# Mutating a nanobody against a bacterial antibiotic biosynthesis monooxygenase

The starting design is a 116-residue nanobody (VHH) that sits against strands and a neighbouring helix of a bacterial antibiotic biosynthesis monooxygenase. All structures and outcomes here are computed, and none has been checked by experiment.

Target: MELGTNGSYYAVIFTSQRTEGDQGYGSMADRMEQLAGEQPGFLGVESVRDASGAGITVSYWDSLEAITNWKQNQAHLAAQDKGKQVWYESYKVRICKVEREYAY

Starting nanobody: EVQLVESGGGQVETGGSLRLSCQASGSLLSFLAMAWFRQRPGKEREFVATILIGSGRETYGSSVKGRFTISRDNAKSTVYLQMNSLKPEDTAVYYCYAVRNGEKSWGQGTQVTVSS

This is the structural model for those sequences.
């Protein structure tokens, strides 16, 4: 059953607090963005991080299946494990269906 | 129904440059994202680049990063792909792709041929 695939898309909201120092984060983050872009169902990603290390990344996907497949990607899993050990003090992920949007 | 019209394809020598254009029907502001994909001979269609229309954030495939640049002109409802340092491996049909209201649309494609 393909729930939410006709005319719907999803946002994955990742909020985090970074540890101090880069420790390979910038290079790995670039690699993960490139890899995500090659995943079926990827629609885009955008991110900001302030000087305190607080960050928000939002990625957009055309289905919940695409999000699940990305979560289970072996390189992504390895990057997440290193993130827990080295790059992040904390993070939270929310998977959201986009019901409405506006533009100016 | 979204209509996408690509242009700018053609033949160019290795090391050369081309700029592809994709004009969309309606305002770009209504789109979540516009992107380029390509299909190389004997290969599956692959991601090249995307731009989120709201923030302007660009994402590139690993084989083109540093050589290709995606950009947009909201007033002309057009997205561009500037392709520099072209290689024979970049020979492909390039497709414009757009997402609006969760719906996906594809252009007809434009051929890019890079000769040695």
């Amino acid at each position: 059953m393909e729930l939410g695939t006709n005319g719907s898309y999803y946002a994955v909201i990742f909020t985090s607090q970074r540890t101090e120092g880069d420790q390979g984060y910038g290079s790995m983050a670039d690699r993960m963005e490139q890899l995500a872009g090659e995943q079926p169902g990827f629609l885009g990603v955008e991110s900001v991080r302030d000087a305190s290390g607080a960050g928000i990344t939002v990625s957009y996907w055309d289905s919940l299946e695409a999000i699940t497949n990305w979560k289970q990607n072996q390189a992504h899993l390895a990057a997440q494990d290193k993130g827990k050990q080295v790059w992040y003090e904390s993070y939270k992920v929310r998977i959201c269906k986009v019901e409405r949007e506006y533009a100016y | 129904e979204v209509q996408l019209v690509e242009s700018g394809g053609g033949q160019v020598e290795t090391g050369g440059s081309l700029r592809l254009s994709c004009q969309a029907s309606g305002s770009l502001l209504s789109f979540l994202a516009m992107a380029w994909f390509r299909q190389r001979p004997g290969k599956e269609r692959e991601f090249v680049a995307t731009i989120l229309i709201g923030s302007g954030r660009e994402t590139y495939g690993s084989s083109v990063k540093g050589r290709f640049t995606i950009s947009r002109d909201n007033a002309k409802s057009t997205v561009y792909l500037q392709m520099n340092s072209l290689k024979p491996e970049d020979t492909a049909v390039y497709y414009c792709y757009a997402v609006r209201n969760g719906e996906k649309s594809w252009g007809q494609g434009t051929q890019v041929t890079v000769s040695s």

Numbering is sequential along each chain, with no antibody scheme. The binder's L32 (CDR1), L52 (CDR2) and V99 (CDR3) cover a largely hydrophobic target patch around L43 and Y60. Its S55, R57 and T59 reach target E46 and E33, and K104 pairs with target D62. Framework residues F47, S62 and K65 meet the helix.

Every mutation is in the binder, and each variant is built on and compared with the working design, the best so far.

## L52Y, N101S and G102S

L52 rests on target G44, V45, E46 and Y60, while N101 and G102 in CDR3 skim the target loop around G7 and S8. According to the prediction, these mutations make the binder far worse at holding the target. No reliable pose emerges. Tyrosine may be too bulky at 52, though the serines could also contribute.

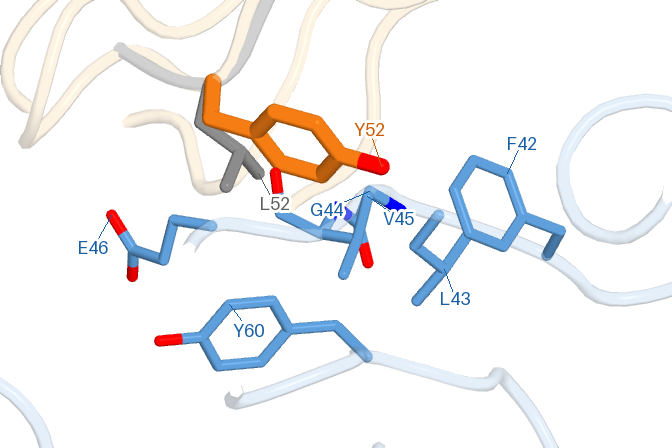
L52Y laid onto the earlier pose near target G44, V45, E46 and Y60, with the old side chain gray, the new one orange and target residues blue. Each close-up shows one of several predicted models, with close polar atoms joined by dashes; the discussion ignores those that don't recur across predictions.

## L32F, S55E and R57K

L32 contacts target Y9, L43 and Y60. S55 hydrogen-bonds to target E46, and R57 forms a salt bridge with target E33. With these mutations, predicted binding appears greatly diminished, and the complex is too uncertain to read. A glutamate at 55 would plausibly repel target E46, and phenylalanine may crowd the patch.

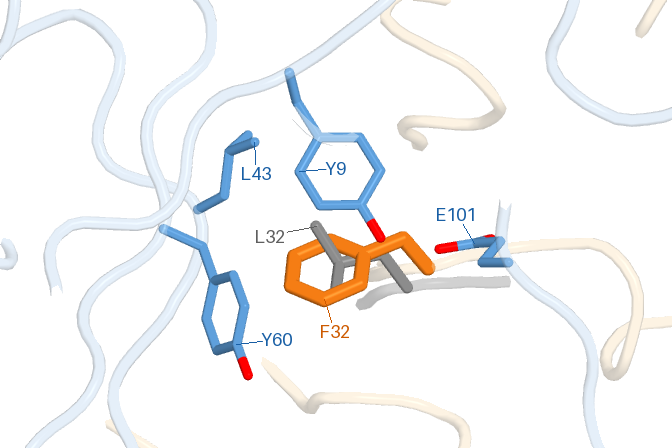
L32F beside target Y9, L43 and Y60.

## Y97F and G102Y

In CDR3, Y97 grazes target L43 and G102 grazes target G7 to Y9. The binder ends up binding far worse in the model, with no dependable placement. Y97F removes only a hydroxyl, so I suspect the large ring replacing a flexible glycine, but neither is tested alone.

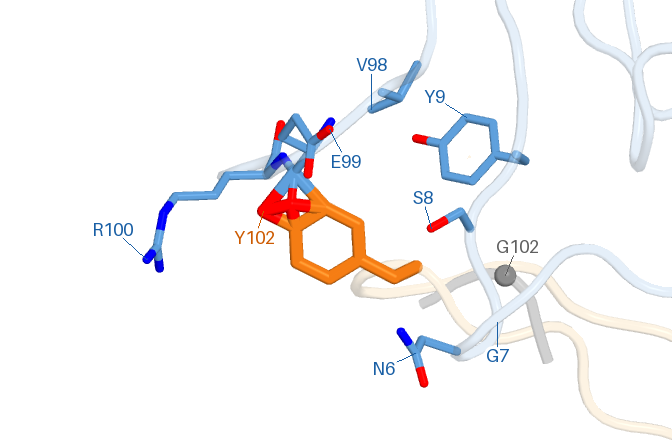
G102Y beside target N6 to Y9.

## A33I and L52R

A33 in CDR1 lies at the edge of target L43, and L52 covers the strand next to it. Introduced into this binder, the pair is a large predicted setback and gives no trustworthy pose. Both add bulk, and arginine probably brings a charge where a compact nonpolar group fits better.

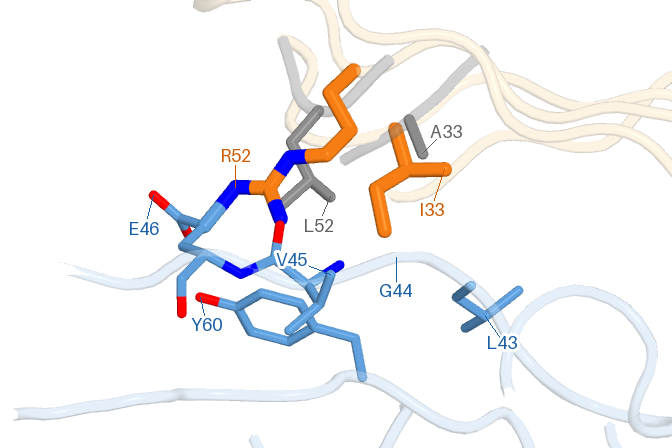
L52R and A33I near target L43 to E46 and Y60.

## T50N and E58S

Within CDR2, T50 only brushes target F42 to G44, and E58 brushes target E33. According to the prediction, the pair makes the binder better at holding the target.

N50 hydrogen-bonds to the backbone of target L43, whereas S58 has no lasting contact and T59 loses its hydrogen bond to target E33. Asparagine's amide likely reaches backbone that threonine cannot, and removing a negative charge near target E33 may help too. Both mutations enter the working design.

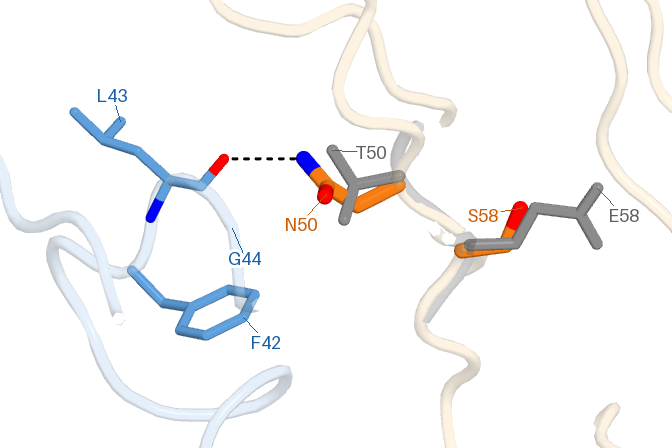
T50N and E58S with target F42, L43 and G44.

## L52D and T59A

L52 lies on the target strand, and T59 sits against target E33 and F42. In their presence, the two mutations appear to diminish modelled binding sharply, leaving no credible pose. Aspartate would put a negative charge near target E46, and both changes remove packing surface.

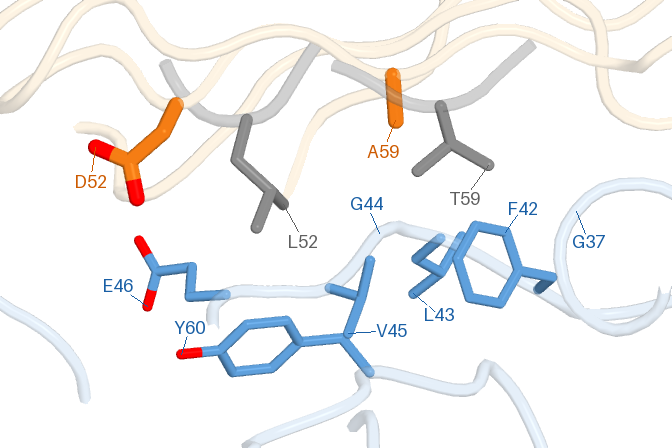
L52D and T59A near target F42, E46 and Y60.

## Y97V, E103V and K104R

In CDR3, Y97 grazes target L43, E103 has no stable contact, and K104 forms a salt bridge with target D62. With this trio, the binder ends up binding better in the prediction.

R104 keeps the salt bridge and adds a hydrogen bond to the target F42 backbone, while neither valine makes steady contact. Binder N101 gains a backbone hydrogen bond with target S8, and R57 trades its bridge to target E33 for a bond to the target S47 backbone. Arginine's broad guanidinium group can serve several partners, a likely advantage, though the valines may share the credit. All three are carried forward.

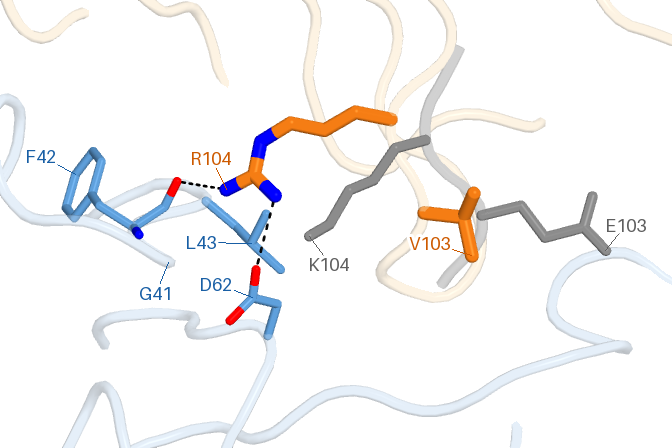
K104R and E103V near target F42 and D62.

## L29W and T59I

L29 in CDR1 lightly touches target A103 and Y104, and T59 leans on target F42. Introduced together, these mutations are a predicted setback for binding.

W29 stays peripheral, while I59 spreads onto target E33 and V45. Binder R57 and K65 gain salt bridges to target E33 and D30, but S62 loses its hydrogen bonds to target E38 and K65 leaves target Q34. The larger residue at 59 may shift the framework along the helix.

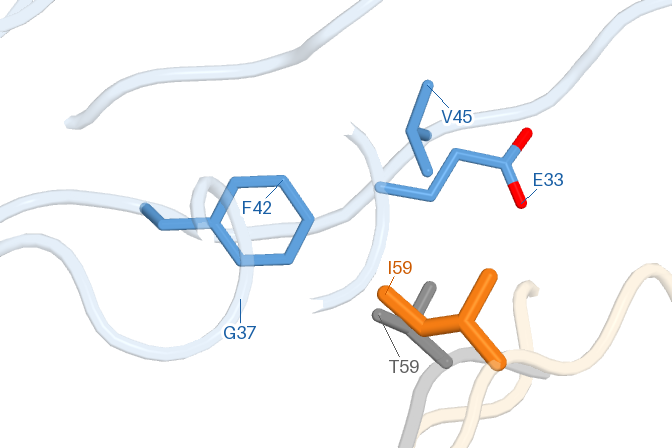
T59I among target E33, G37, F42 and V45.

## T59F and N101S

T59 contacts target F42, and N101 lies against target G7 while bonding to S8, backbone to backbone. According to the prediction, this variant is far worse at holding the target.

F59 still meets target F42, but S101 only skims the loop. Binder F47 comes off target G37 and E38, and S62 loses its backbone bond to E38. Bulk at 59 may again disturb the helix contact, with the looser CDR3 adding to the cost.

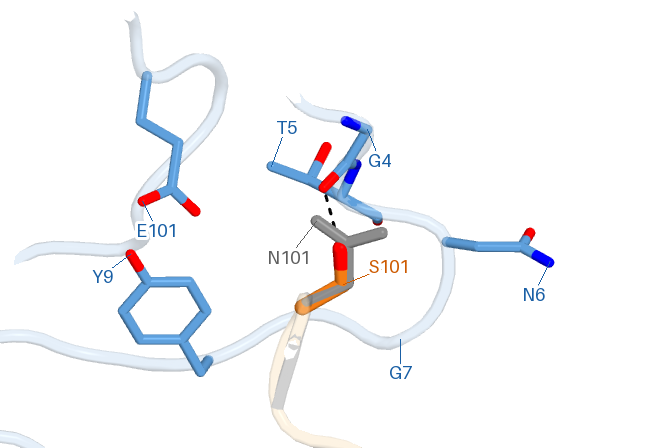
N101S beside target G4 to G7 and Y9.

## L52F and S55E

L52 and S55 both meet target E46, the serine through a hydrogen bond. With both replaced, predicted binding appears much diminished, and no convincing pose forms. An oversized ring and repulsion between glutamates are both plausible causes.

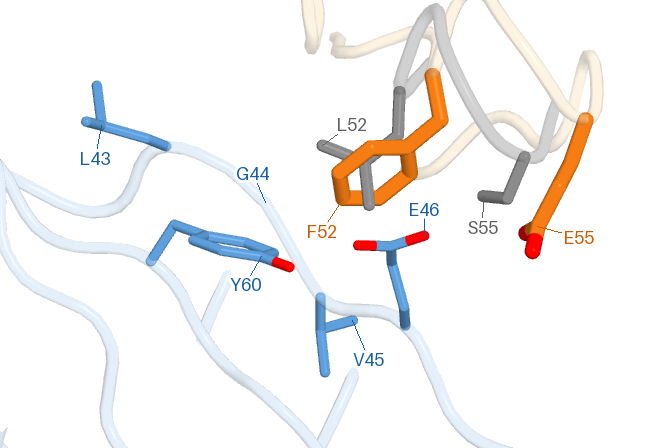
L52F and S55E near target G44, V45, E46 and Y60.

## N50V, R57N and T59F

N50 and R57 hydrogen-bond to the target backbone at L43 and S47 respectively, and T59 touches target F42. The binder ends up binding far worse in the model, which cannot place it reliably. Valine cannot make the side-chain bond at 50, and phenylalanine may crowd 59, but the effects are inseparable.

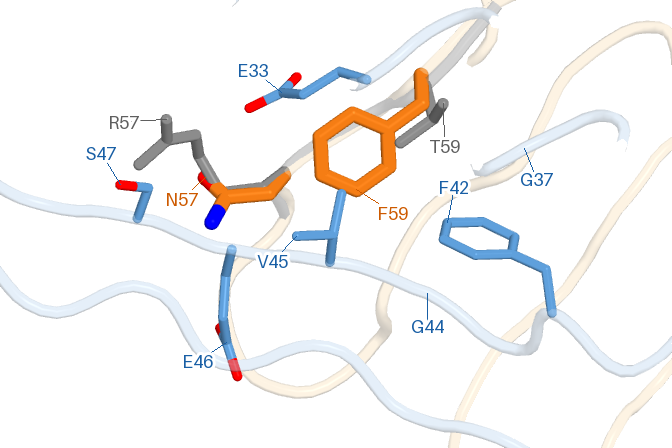
T59F and R57N laid onto the earlier pose near target E33, F42 and E46.

## L52G and S55G

L52 supplies packing against the target strand, and S55 supplies a hydroxyl to target E46. This pair is a major predicted setback, without a well-defined pose. Glycines remove both side chains and probably make CDR2 floppier.

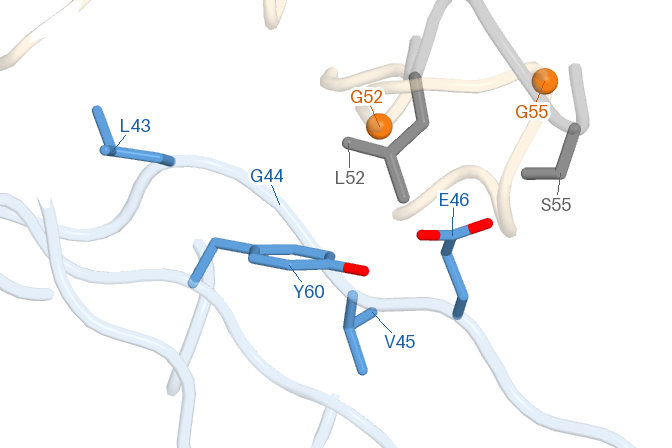
L52G and S55G near target G44, V45, E46 and Y60.

## G54V and R57S

G54 in CDR2 has no regular target contact, while R57 lies along target E46 and bonds to the S47 backbone. According to the prediction, these mutations make the binder better at holding the target.

S57 still contacts target E46 but now hydrogen-bonds to the target V45 backbone. A short hydroxyl side chain may fit the strand edge more neatly. V54 makes no steady contact, so any contribution is probably through loop shape. Both join the working design.

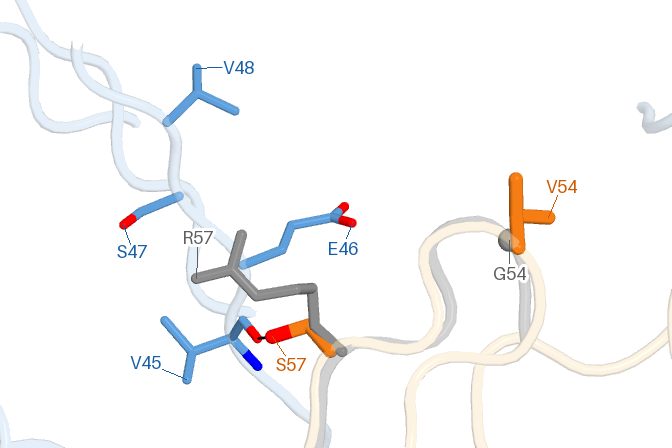
R57S and G54V beside target V45 to V48.

## S57R, S58I and V99T

S57 bonds to the target V45 backbone, S58 grazes target E33, and V99 rests on target L43. In the presence of these mutations, modelled binding appears diminished.

R57 forms a salt bridge with target E33 and a hydrogen bond to target S47, in place of the V45 bond. I58 remains marginal, T99 still touches target L43, and binder R104 loses its bridge to target D62. The new bridge apparently does not offset the losses, and polar threonine may suit L43 less well.

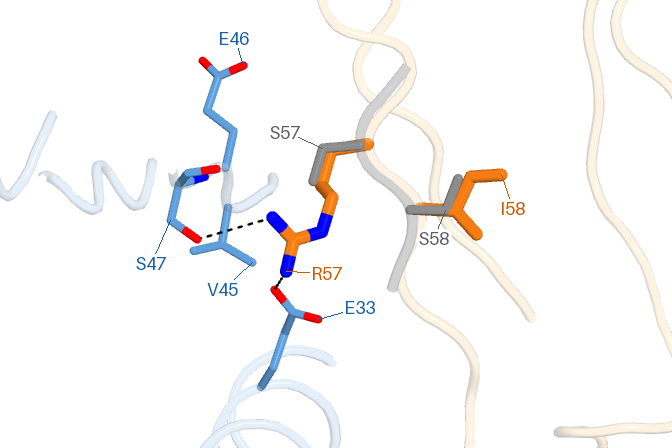
S57R and S58I near target E33, V45, E46 and S47.

## L29F and N50W

L29 skims target A103 and Y104, and N50 bonds to the target L43 backbone. With two aromatics here, the binder ends up binding far worse in the prediction.

F29 remains peripheral, and W50 lies against target F42 and L43 without the hydrogen bond. Binder K65 and R104 gain contacts, but L32 loses target L43, T59 loses target F42, and S62 loses its backbone bond to target E38. Tryptophan probably wedges its neighbours away.

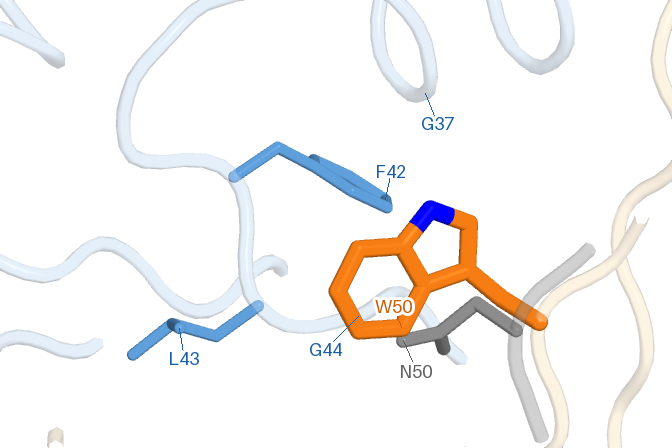
N50W against target F42, L43 and G44.

## S57G, V97Y and V99T

S57 bonds to target V45, V97 has no consistent contact, and V99 touches target L43. Introduced into this binder, the trio is a severe predicted setback.

G57 hardly reaches target V45, Y97 finds no steady partner, and T99 keeps its contact. Binder R104 loses its bond to the target F42 backbone. Weaker backbone bonding in both CDR2 and CDR3 is a likely explanation.

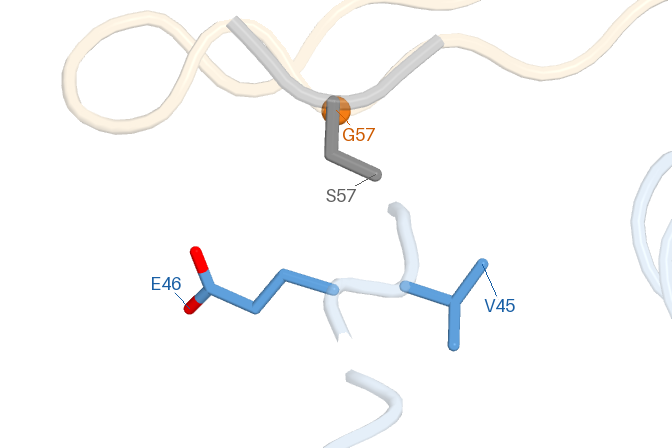
S57G beside target V45 and E46.

## L32G, S57T and N101H

L32 covers target Y9, L43 and Y60, S57 bonds to target V45, and N101 now only brushes the target loop around S8. According to the prediction, this variant is far worse at holding the target, and its pose is unresolved. Removing leucine likely leaves a hole over the hydrophobic patch, so this says little about threonine or histidine.

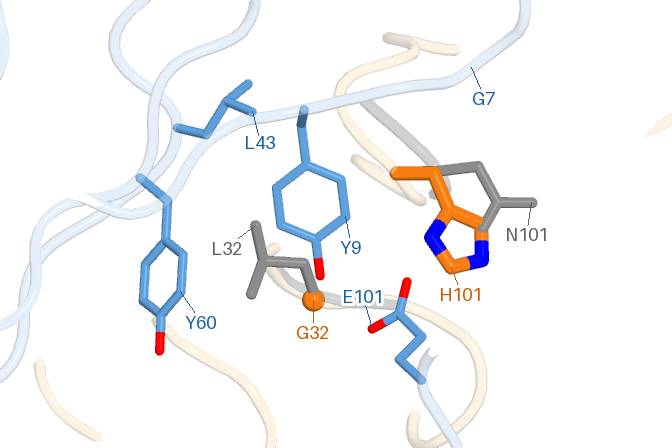
N101H and L32G laid onto the earlier pose near target G7, Y9, L43 and Y60.

## G102N and V103A

G102 lightly touches target S8, Y9, L43 and D62, and V103 grazes target G7. With these mutations, predicted binding appears essentially unaffected.

N102 hydrogen-bonds to the target backbone at G7 and S8 and nestles against Y9 and D62, while A103 has no persistent contact. The contacts do not explain the lack of gain, and the working design stays unchanged.

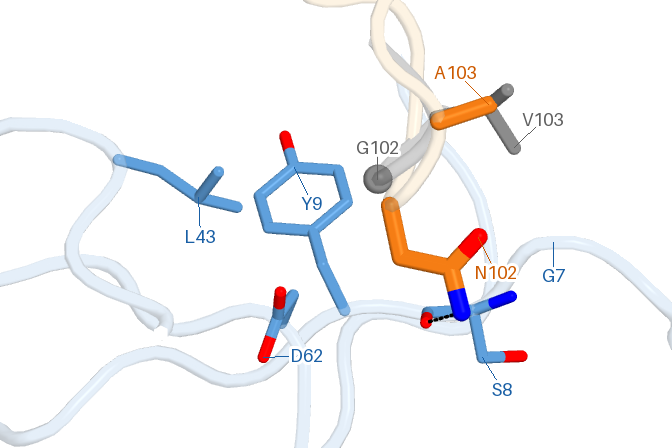
G102N and V103A near target G7, S8, Y9 and D62.

## L29F and R104Q

L29 sits at the fringe of target Y104, while binder R104 engages target D62 and the F42 backbone. The binder ends up binding far worse in the model.

F29 now rests on target Y104, but Q104 merely grazes target L43. Neutral, shorter glutamine gives up both the salt bridge and the backbone bond, probably the main cost.

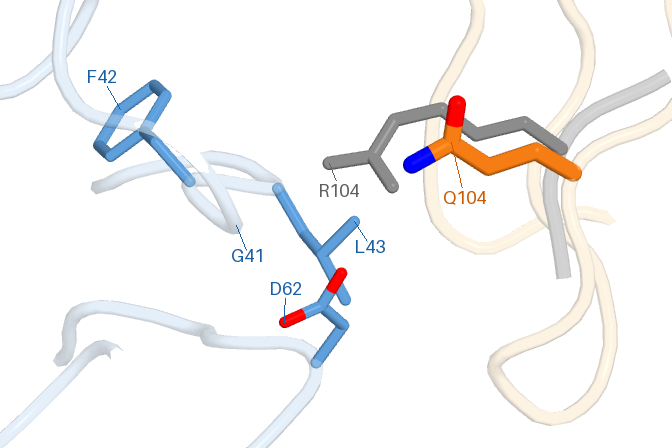
R104Q near target F42, L43 and D62.

## What this target wants

The best design carries T50N, G54V, R57S, E58S, Y97V, E103V and K104R. It is predicted to bind far better than the start, with a confidently modelled interface.

Final nanobody: EVQLVESGGGQVETGGSLRLSCQASGSLLSFLAMAWFRQRPGKEREFVANILIVSGSSTYGSSVKGRFTISRDNAKSTVYLQMNSLKPEDTAVYYCVAVRNGVRSWGQGTQVTVSS

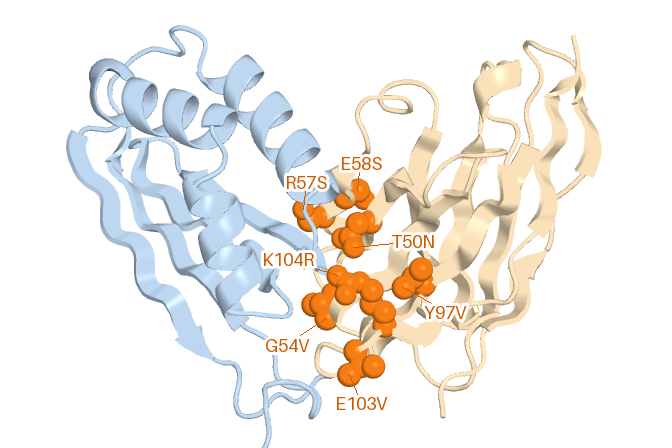
The final complex, with the target pale blue, the binder pale orange and side chains that differ from the start as orange spheres.

Because mutations come in groups, preferences at single positions are inferences. The predictions favor medium-sized aliphatic residues over the target's Y9, L43 and Y60 patch: binder L32, L52 and V99. Every variant replacing either leucine loses a reliable pose.

Around that core, they favor hydrogen bonds to the target backbone, from N50 to target L43, S57 to target V45 and R104 to target F42. Binder R104 also supplies a positive charge for target D62, and S55 a hydroxyl for target E46. A modest T59 goes with keeping binder F47, S62 and K65 on the helix.

The predictions argue against aromatic bulk at binder positions 50, 52 and 59, acidic residues facing target E46, and glycine in place of contacting side chains. Extra contacts at the rim, as at 29 or 102, bring no predicted gain in these variants.